Scientist: The binder covers a face made of strands and adjoining loops on an S1 RNA-binding domain-containing protein from Bacillota. It is an antibody Fv, numbered sequentially along each chain.

Target: MSIEVGNKLKGKVTGIKKFGAFVELPEGKSGLVHISEVADNYVEKVEDHLSVGDEVEVKVLSIADDGKISLSIKKAKDRPR

Starting design: VH: QVQLVQSGAEVKKPGSSVKVSCKASGGTISSLAISWVRQAPGQGLEWMGWILRMWGFENYAQKFQGRVIITADESSNTAYMELNSLKSEDTAVYYCAKLGDESASSFLDYIDGGLGIWGQGTMVTVSS VL: DIVLTQTPLSLPVSLGDQASISCRSSQSLLSSDGDNYLHWYLQKPGQSPKLLIYKASNRASGVPDRFSGSGSGTDFTLKISRVEAEDLGVYFCSQDDMDDDGTFGAGTKLELK

The two are predicted to dock like this:
Amino acid sequence: MSIEVGNKLKGKVTGIKKFGAFVELPEGKSGLVHISEVADNYVEKVEDHLSVGDEVEVKVLSIADDGKISLSIKKAKDRPR
Amino acid sequence: QVQLVQSGAEVKKPGSSVKVSCKASGGTISSLAISWVRQAPGQGLEWMGWILRMWGFENYAQKFQGRVIITADESSNTAYMELNSLKSEDTAVYYCAKLGDESASSFLDYIDGGLGIWGQGTMVTVSS
Amino acid sequence: DIVLTQTPLSLPVSLGDQASISCRSSQSLLSSDGDNYLHWYLQKPGQSPKLLIYKASNRASGVPDRFSGSGSGTDFTLKISRVEAEDLGVYFCSQDDMDDDGTFGAGTKLELK
Repeated sequence: MSIEVGNKLKGKVTGIKKFGAFVELPEGKSGLVHISEVADNYVEKVEDHLSVGDEVEVKVLSIADDGKISLSIKKAKDRPR
Repeated sequence: QVQLVQSGAEVKKPGSSVKVSCKASGGTISSLAISWVRQAPGQGLEWMGWILRMWGFENYAQKFQGRVIITADESSNTAYMELNSLKSEDTAVYYCAKLGDESASSFLDYIDGGLGIWGQGTMVTVSS
Repeated sequence: DIVLTQTPLSLPVSLGDQASISCRSSQSLLSSDGDNYLHWYLQKPGQSPKLLIYKASNRASGVPDRFSGSGSGTDFTLKISRVEAEDLGVYFCSQDDMDDDGTFGAGTKLELK
């Protein structure tokens, strides 16, 4: 699956910080999941929801001109059903 | 390559405030993690806080909480550190520095490295 | 706050000597990601600090290979295999993982005998 805005990809969590999580994507690419994009409800600590090594599905929110990839776990989830 | 150029030296009276600027070139300020570090004359280094504008995240050392405001302005590509209620103990050289290797142009290029690019420093003297 | 204790505080050398500087942390700097968030800087007189080593053992861009860092947990060492005149100055260790308040050691002055 190509890395394009709106696409859903599987990735692996490679780093956990107070502000979010780093996720390794296909082809050696990396992106960031901001703490506000981890879950639908309020997330106090990223480490309560994610661990290094977790496989997660992410949605590409944006790709900046410098190649920065912003991701969402909460927006990667299907609507109910 | 990223460069950080700071504003000029300032002389301030106790009780006033100072706002030091840190202009980036070779990179976009919002995608850089910018830290502020100070050094009193003849003393060691003291971390003050940092900002990553693109994620809306900022963090301040506990010692400076309530007195320091760190911001970044995308339109001028400049980060700022404002220190309020100045005391003579605040006399120091104030540095801005970016996280990562000298060649890194964004936070994602170099995650959680040391401070690889430093501004030239801004002397702030607080005297009555 | 995490206290970083550097030894020695002053290290007189002759050019060509090997030099070794220790940094000891009051708490482990080994993160859950497997990296040690301990960095080394050199500050020459009248200059800004310059990053030498990040995450304990990685040389920053442009740093000569005579500089090496080692250690894990609470005990870290910076070594200079052959001191040159441009290496003189004050060396600082620091800990910083962007989550907690960063701190610096007091510095080690590398100076000619």

What does that surface offer?

Colleague: The target exposes nonpolar F19, F22 and L32, along with charged K17, K18, D66 and K68. Every structure and binding effect we discuss is a computational prediction, not a measurement. Each mutant is built on the best design so far and compared with it.

Scientist: What does light D97W do in CDR-L3?

Colleague: It ranks worse. The aspartate only grazes target K17, and with tryptophan the complex cannot be placed reliably. So faint a contact does little to explain the loss.

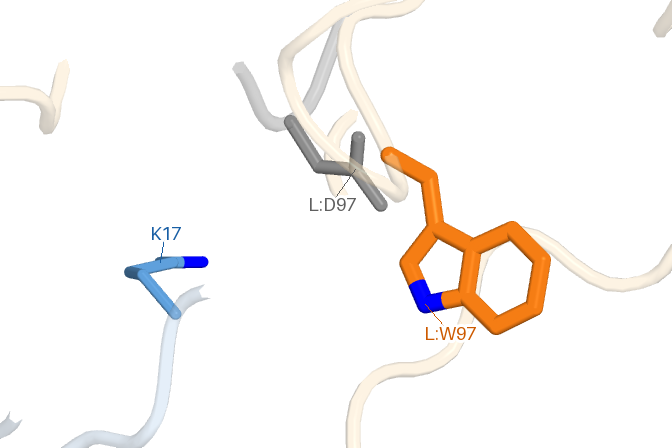
Light D97W near target K17, laid onto the earlier design's pose, with the old side chain gray, the new one orange and target residues blue. Throughout, dashed lines are the polar contacts of just the one model drawn; a bond that most other predictions lack is treated as absent in the text.

Scientist: And heavy F57R, in CDR-H2?

Colleague: Predicted affinity decreases. The phenylalanine rests against target F19, while arginine leaves the binding mode uncertain. A charged group is probably a poor partner for that ring.

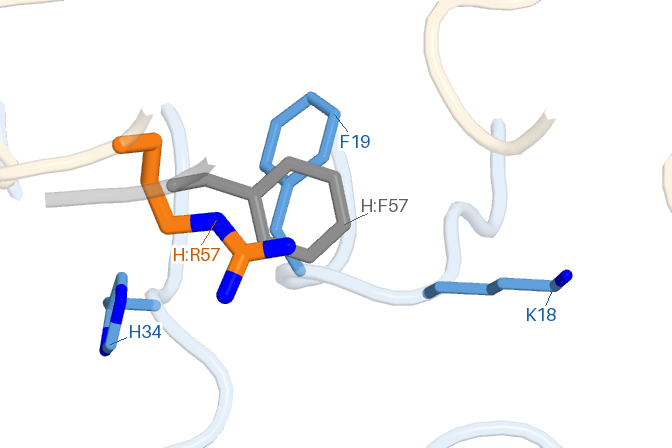
Heavy F57R with target K18, F19 and H34.

Scientist: How does heavy S31N fare in CDR-H1?

Colleague: It ranks about the same and is not kept. Serine hydrogen-bonds to target D66. Asparagine instead lies against D66 and K68, bonding to K68 through its backbone, and light M98 reaches target F19. The exchange seems to be an even one.

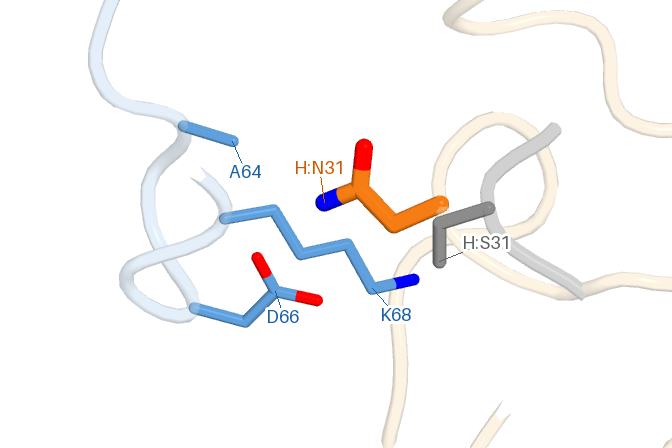
Heavy S31N with target A64, D66 and K68.

Scientist: What about heavy F57L?

Colleague: Predicted affinity increases, making this the best design so far. Leucine keeps the contact with target F19, and light M98 now meets that ring too. A smaller nonpolar side chain may let both chains settle around it.

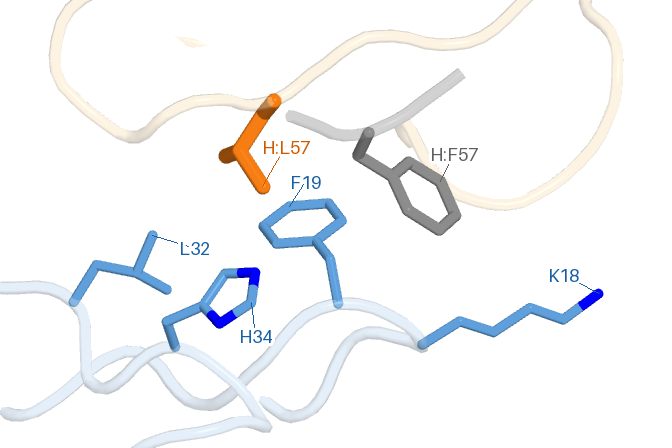
Heavy F57L with target K18, F19, L32 and H34.

Scientist: What happens with heavy S31L?

Colleague: That mutant ranks worse. In the best design so far, the serine's backbone hydrogen-bonds to target K68; with leucine, no dependable pose emerges. A greasy side chain may suit this charged corner poorly.

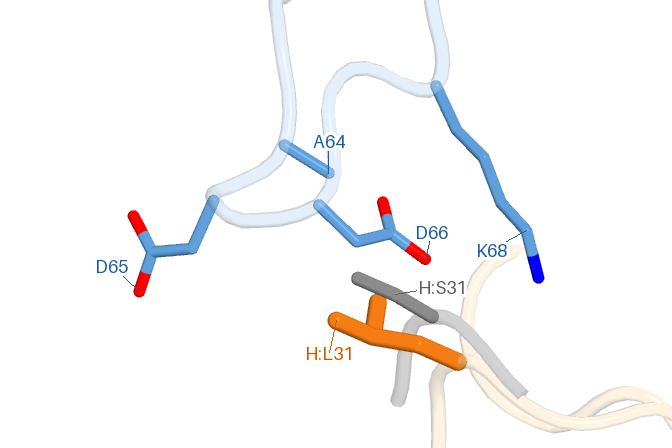
Heavy S31L with target A64, D65, D66 and K68.

Scientist: And heavy W55R, in CDR-H2?

Colleague: Predicted affinity decreases sharply. Tryptophan lies against target L32 and K68 and hydrogen-bonds to S70, whereas the arginine mutant's placement is unclear. Losing a broad ring and adding positive charge near a lysine could both hurt.

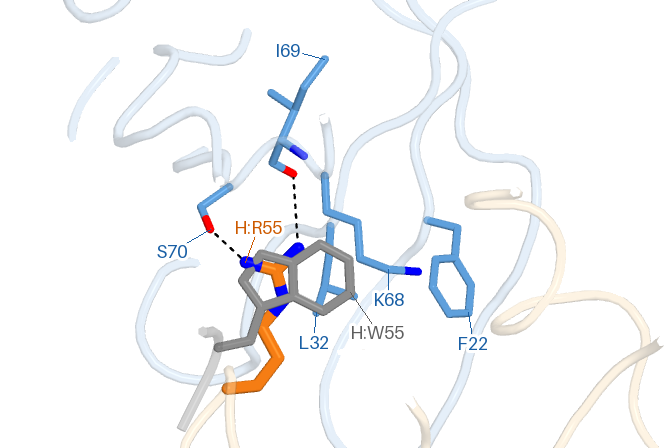
Heavy W55R with target F22, L32, K68, I69 and S70.

Scientist: What comes of heavy L108Y, in CDR-H3?

Colleague: It ranks worse. Leucine nestles against target F22, and tyrosine yields no trustworthy arrangement. The longer, rigid side chain may not fit there.

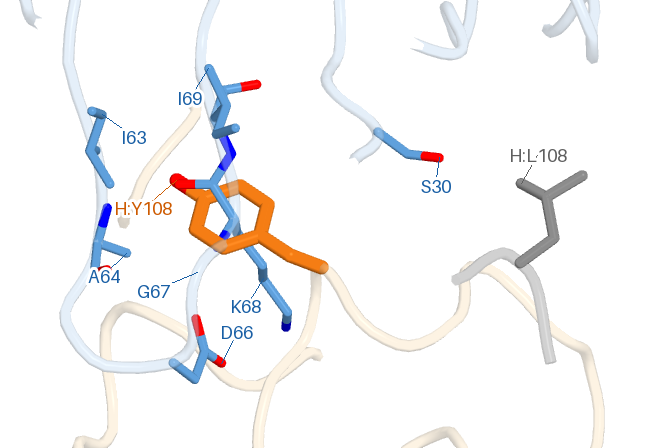
Heavy L108Y, laid onto the earlier design's pose, with target S30, I63, A64, D66, G67, K68 and I69.

Scientist: And next door, heavy F107I?

Colleague: There is a large decrease in predicted affinity. Phenylalanine covers target F22 and S30, but with isoleucine the pose is unresolved. Both are nonpolar, so the ring's flat shape and reach probably matter.

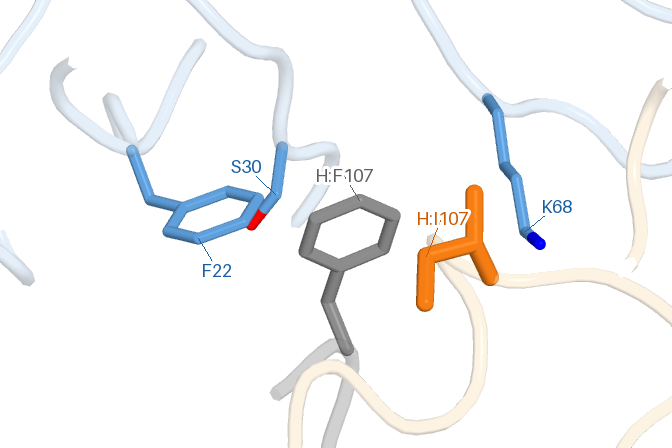
Heavy F107I, laid onto the earlier design's pose, with target F22, S30 and K68.

Scientist: How about light M98W, in CDR-L3?

Colleague: It ranks far worse. Methionine touches target F19, and the tryptophan mutant has no convincing placement. A flexible side chain may fit beside that ring where a bulky, stiff one cannot.

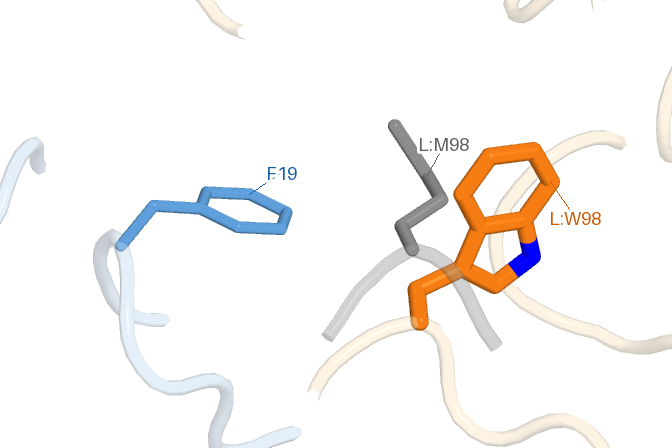
Light M98W with target F19.

Scientist: What does heavy T28K do in CDR-H1?

Colleague: Predicted affinity is essentially unchanged, so threonine stays. It just brushes target D65, whereas lysine leans against D65 and forms a salt bridge. At the rim of an interface, water may compete well enough to cancel that benefit.

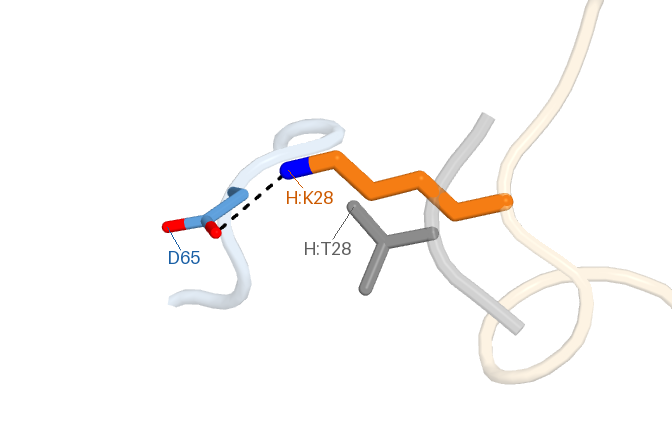
Heavy T28K with target D65.

Scientist: What about heavy S31T together with heavy W55Y?

Colleague: The pair ranks better and joins heavy F57L in the best design so far. Threonine trades serine's backbone bond with target K68 for a hydrogen bond to D66 and close contact with both. Tyrosine keeps target L32, gives up tryptophan's K68 contact and S70 hydrogen bond, lies against I69 and S70, and bonds to the I69 backbone. Heavy M54 also reaches target I69. The fit along that strand may be closer, but neither edit can be credited alone.

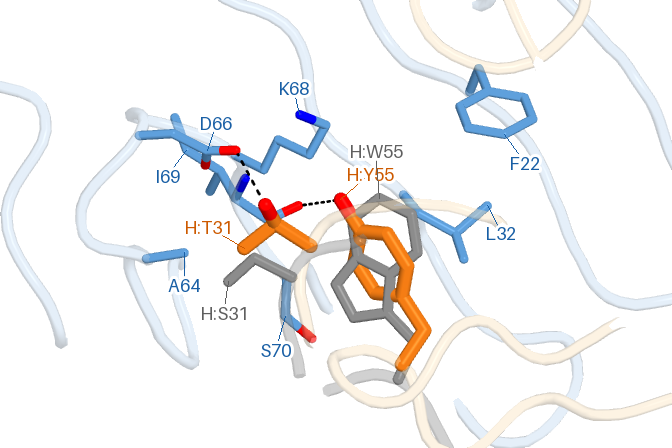
Heavy W55Y and heavy S31T with target F22, L32, A64, D66, K68, I69 and S70.

Scientist: And heavy F107Y with light Y37W, in CDR-L1?

Colleague: They rank about level with the best design so far, and neither is kept. The new tyrosine retains target F22, S30 and K68 and adds G31, while light position 37 only skims target K17 either way. Heavy L57 gains target H34 and light D33 gains target V52, with no evident benefit.

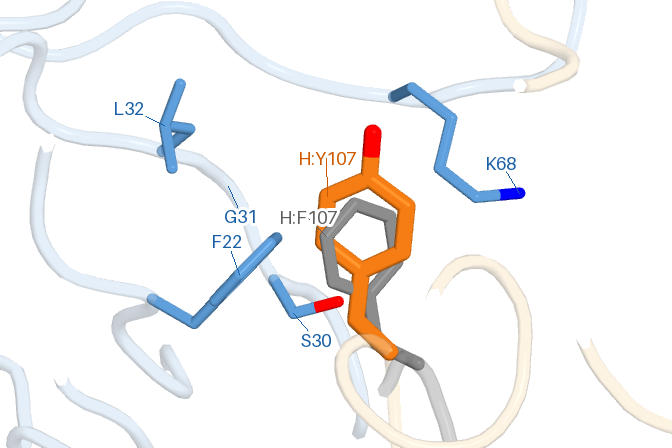
Heavy F107Y with target F22, S30, G31, L32 and K68.

Scientist: What follows from heavy W50L and heavy Y55I, both in CDR-H2?

Colleague: Predicted affinity decreases steeply. The tryptophan meets target F19, and the tyrosine spans target L32, I69 and S70, bonding to the I69 backbone. Without them the pose is doubtful. The smaller replacements may leave gaps, though either edit could be responsible.

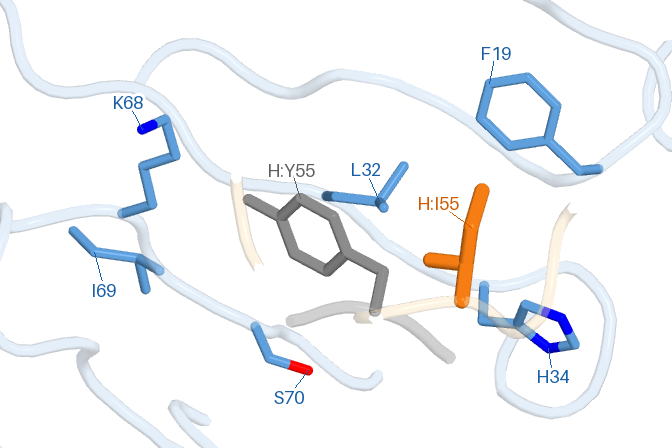
Heavy Y55I with target F19, L32, H34, K68, I69 and S70.

Scientist: How does heavy L57Q turn out?

Colleague: It ranks far worse. Glutamine touches target F19 as leucine does, but the binder shifts. Heavy M54 loses target A64 and I69, and heavy Y55 loses its bond to the I69 backbone, although light D33 picks up target V52. Taken with arginine, this suggests that the position needs a nonpolar side chain.

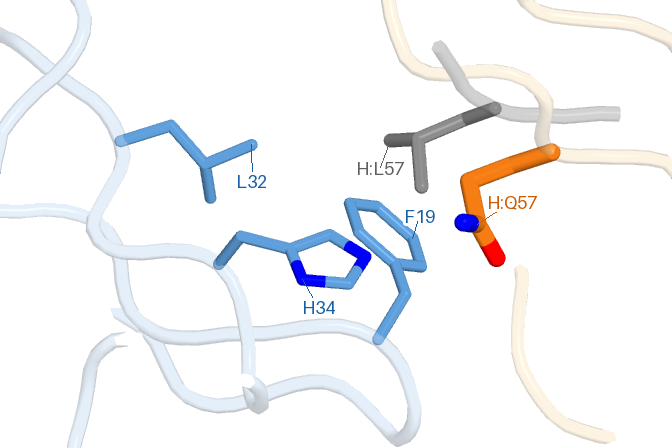
Heavy L57Q with target F19, L32 and H34.

Scientist: And light S32I with light Y37R, both in CDR-L1?

Colleague: Together they decrease predicted affinity. Serine grazes target I16 and V52, and isoleucine only I16. Arginine replaces tyrosine's faint contact with target K17 by a nearby like charge. Heavy Y55 loses its packing against target I69, despite new hydrogen bonds from the heavy T31 backbone to target K68 and from light D33 to the target I16 backbone. Repulsion is a plausible cause, but the edits are not separated.

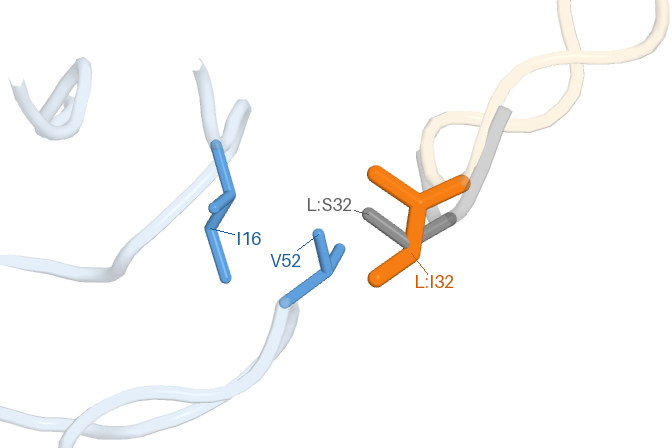
Light S32I with target I16 and V52.

Scientist: What does light D97W do in the present background?

Colleague: Here it ranks far worse. The aspartate now hydrogen-bonds through its backbone to target K17, and tryptophan again leaves the pose unsettled. In both backgrounds, added bulk may distort the loop, or the lost negative charge may matter near the target's lysines.

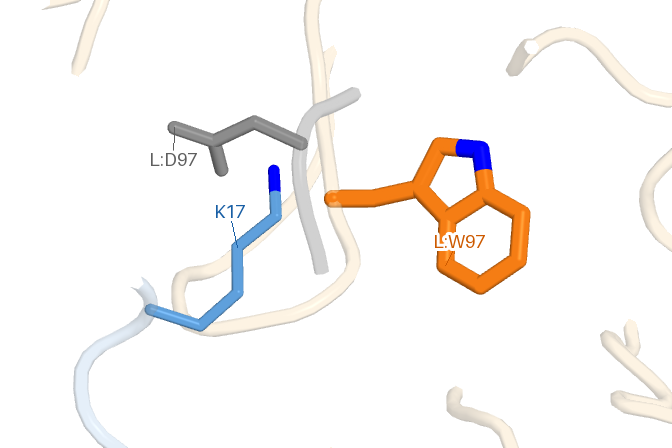
Light D97W, laid onto the earlier design's pose, with target K17.

Scientist: What about heavy M54F, in CDR-H2?

Colleague: Predicted affinity increases, and the edit is carried forward. Methionine touches target A64, K68 and I69. Phenylalanine keeps those and extends to S62, I63 and S70, so its flat ring probably covers these neighboring strands more fully.

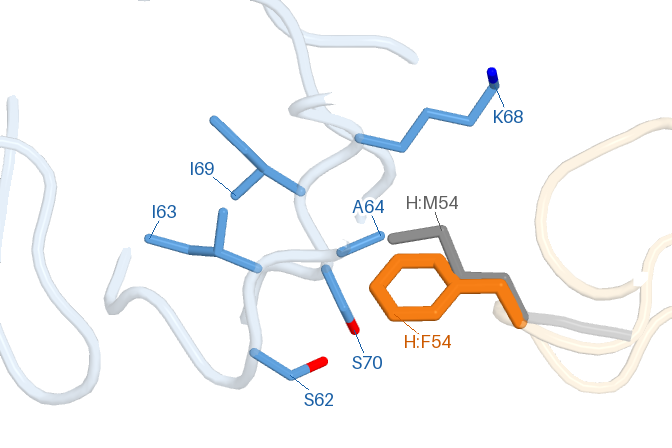
Heavy M54F with target S62, I63, A64, K68, I69 and S70.

Scientist: And heavy F107Y on its own?

Colleague: The ranking hardly moves, so phenylalanine stays. Tyrosine again preserves the contacts with target F22, S30 and K68 and adds G31. The ring appears to do the work, and the hydroxyl is merely tolerated.

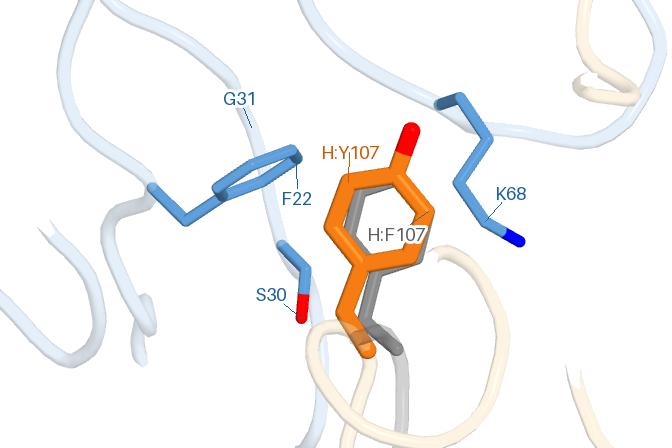
Heavy F107Y with target F22, S30, G31 and K68.

Scientist: Which design comes out best overall?

Colleague: The one carrying heavy S31T, M54F, W55Y and F57L. It ranks far better than the start, and its predicted interface is moderately confident.

Final design: VH: QVQLVQSGAEVKKPGSSVKVSCKASGGTISTLAISWVRQAPGQGLEWMGWILRFYGLENYAQKFQGRVIITADESSNTAYMELNSLKSEDTAVYYCAKLGDESASSFLDYIDGGLGIWGQGTMVTVSS VL: DIVLTQTPLSLPVSLGDQASISCRSSQSLLSSDGDNYLHWYLQKPGQSPKLLIYKASNRASGVPDRFSGSGSGTDFTLKISRVEAEDLGVYFCSQDDMDDDGTFGAGTKLELK

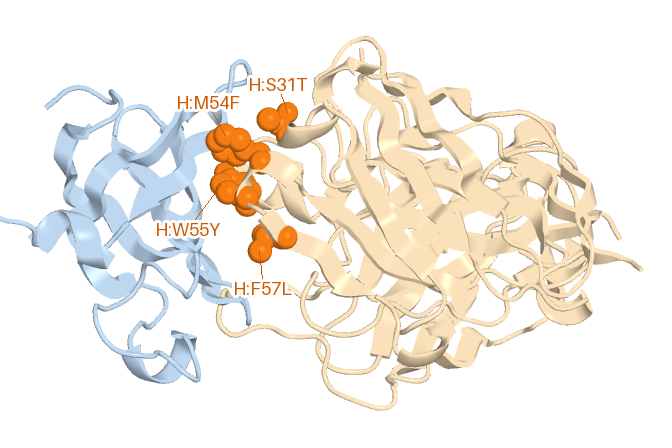
The whole final complex, with the target pale blue, the binder pale orange and side chains that differ from the start as orange spheres.

Scientist: So what does this target want from a binder?

Colleague: The predictions favor nonpolar side chains of the right shape around its exposed rings. Target F19 is met by heavy W50, heavy L57 and light M98, with leucine preferred to phenylalanine at heavy 57. Target F22 takes heavy L108, heavy I111 and an aromatic at heavy 107, either phenylalanine or tyrosine. The strands around target A64 and I69 favor phenylalanine at heavy 54, beside a ring at heavy 55, where tyrosine can bond to the target backbone.

At the edges, the predictions favor a small polar residue at heavy 31, near target D66. They also place aspartates by the target's lysines: heavy D112 and light D97 at K17, light D100 at K18, and light D99 at both. They disfavor arginine at heavy 55, arginine or glutamine at heavy 57, leucine at heavy 31, isoleucine at heavy 107, and bulky rings at heavy 108 or light 97 and 98. Added positive charge near target K17 may also be worth avoiding.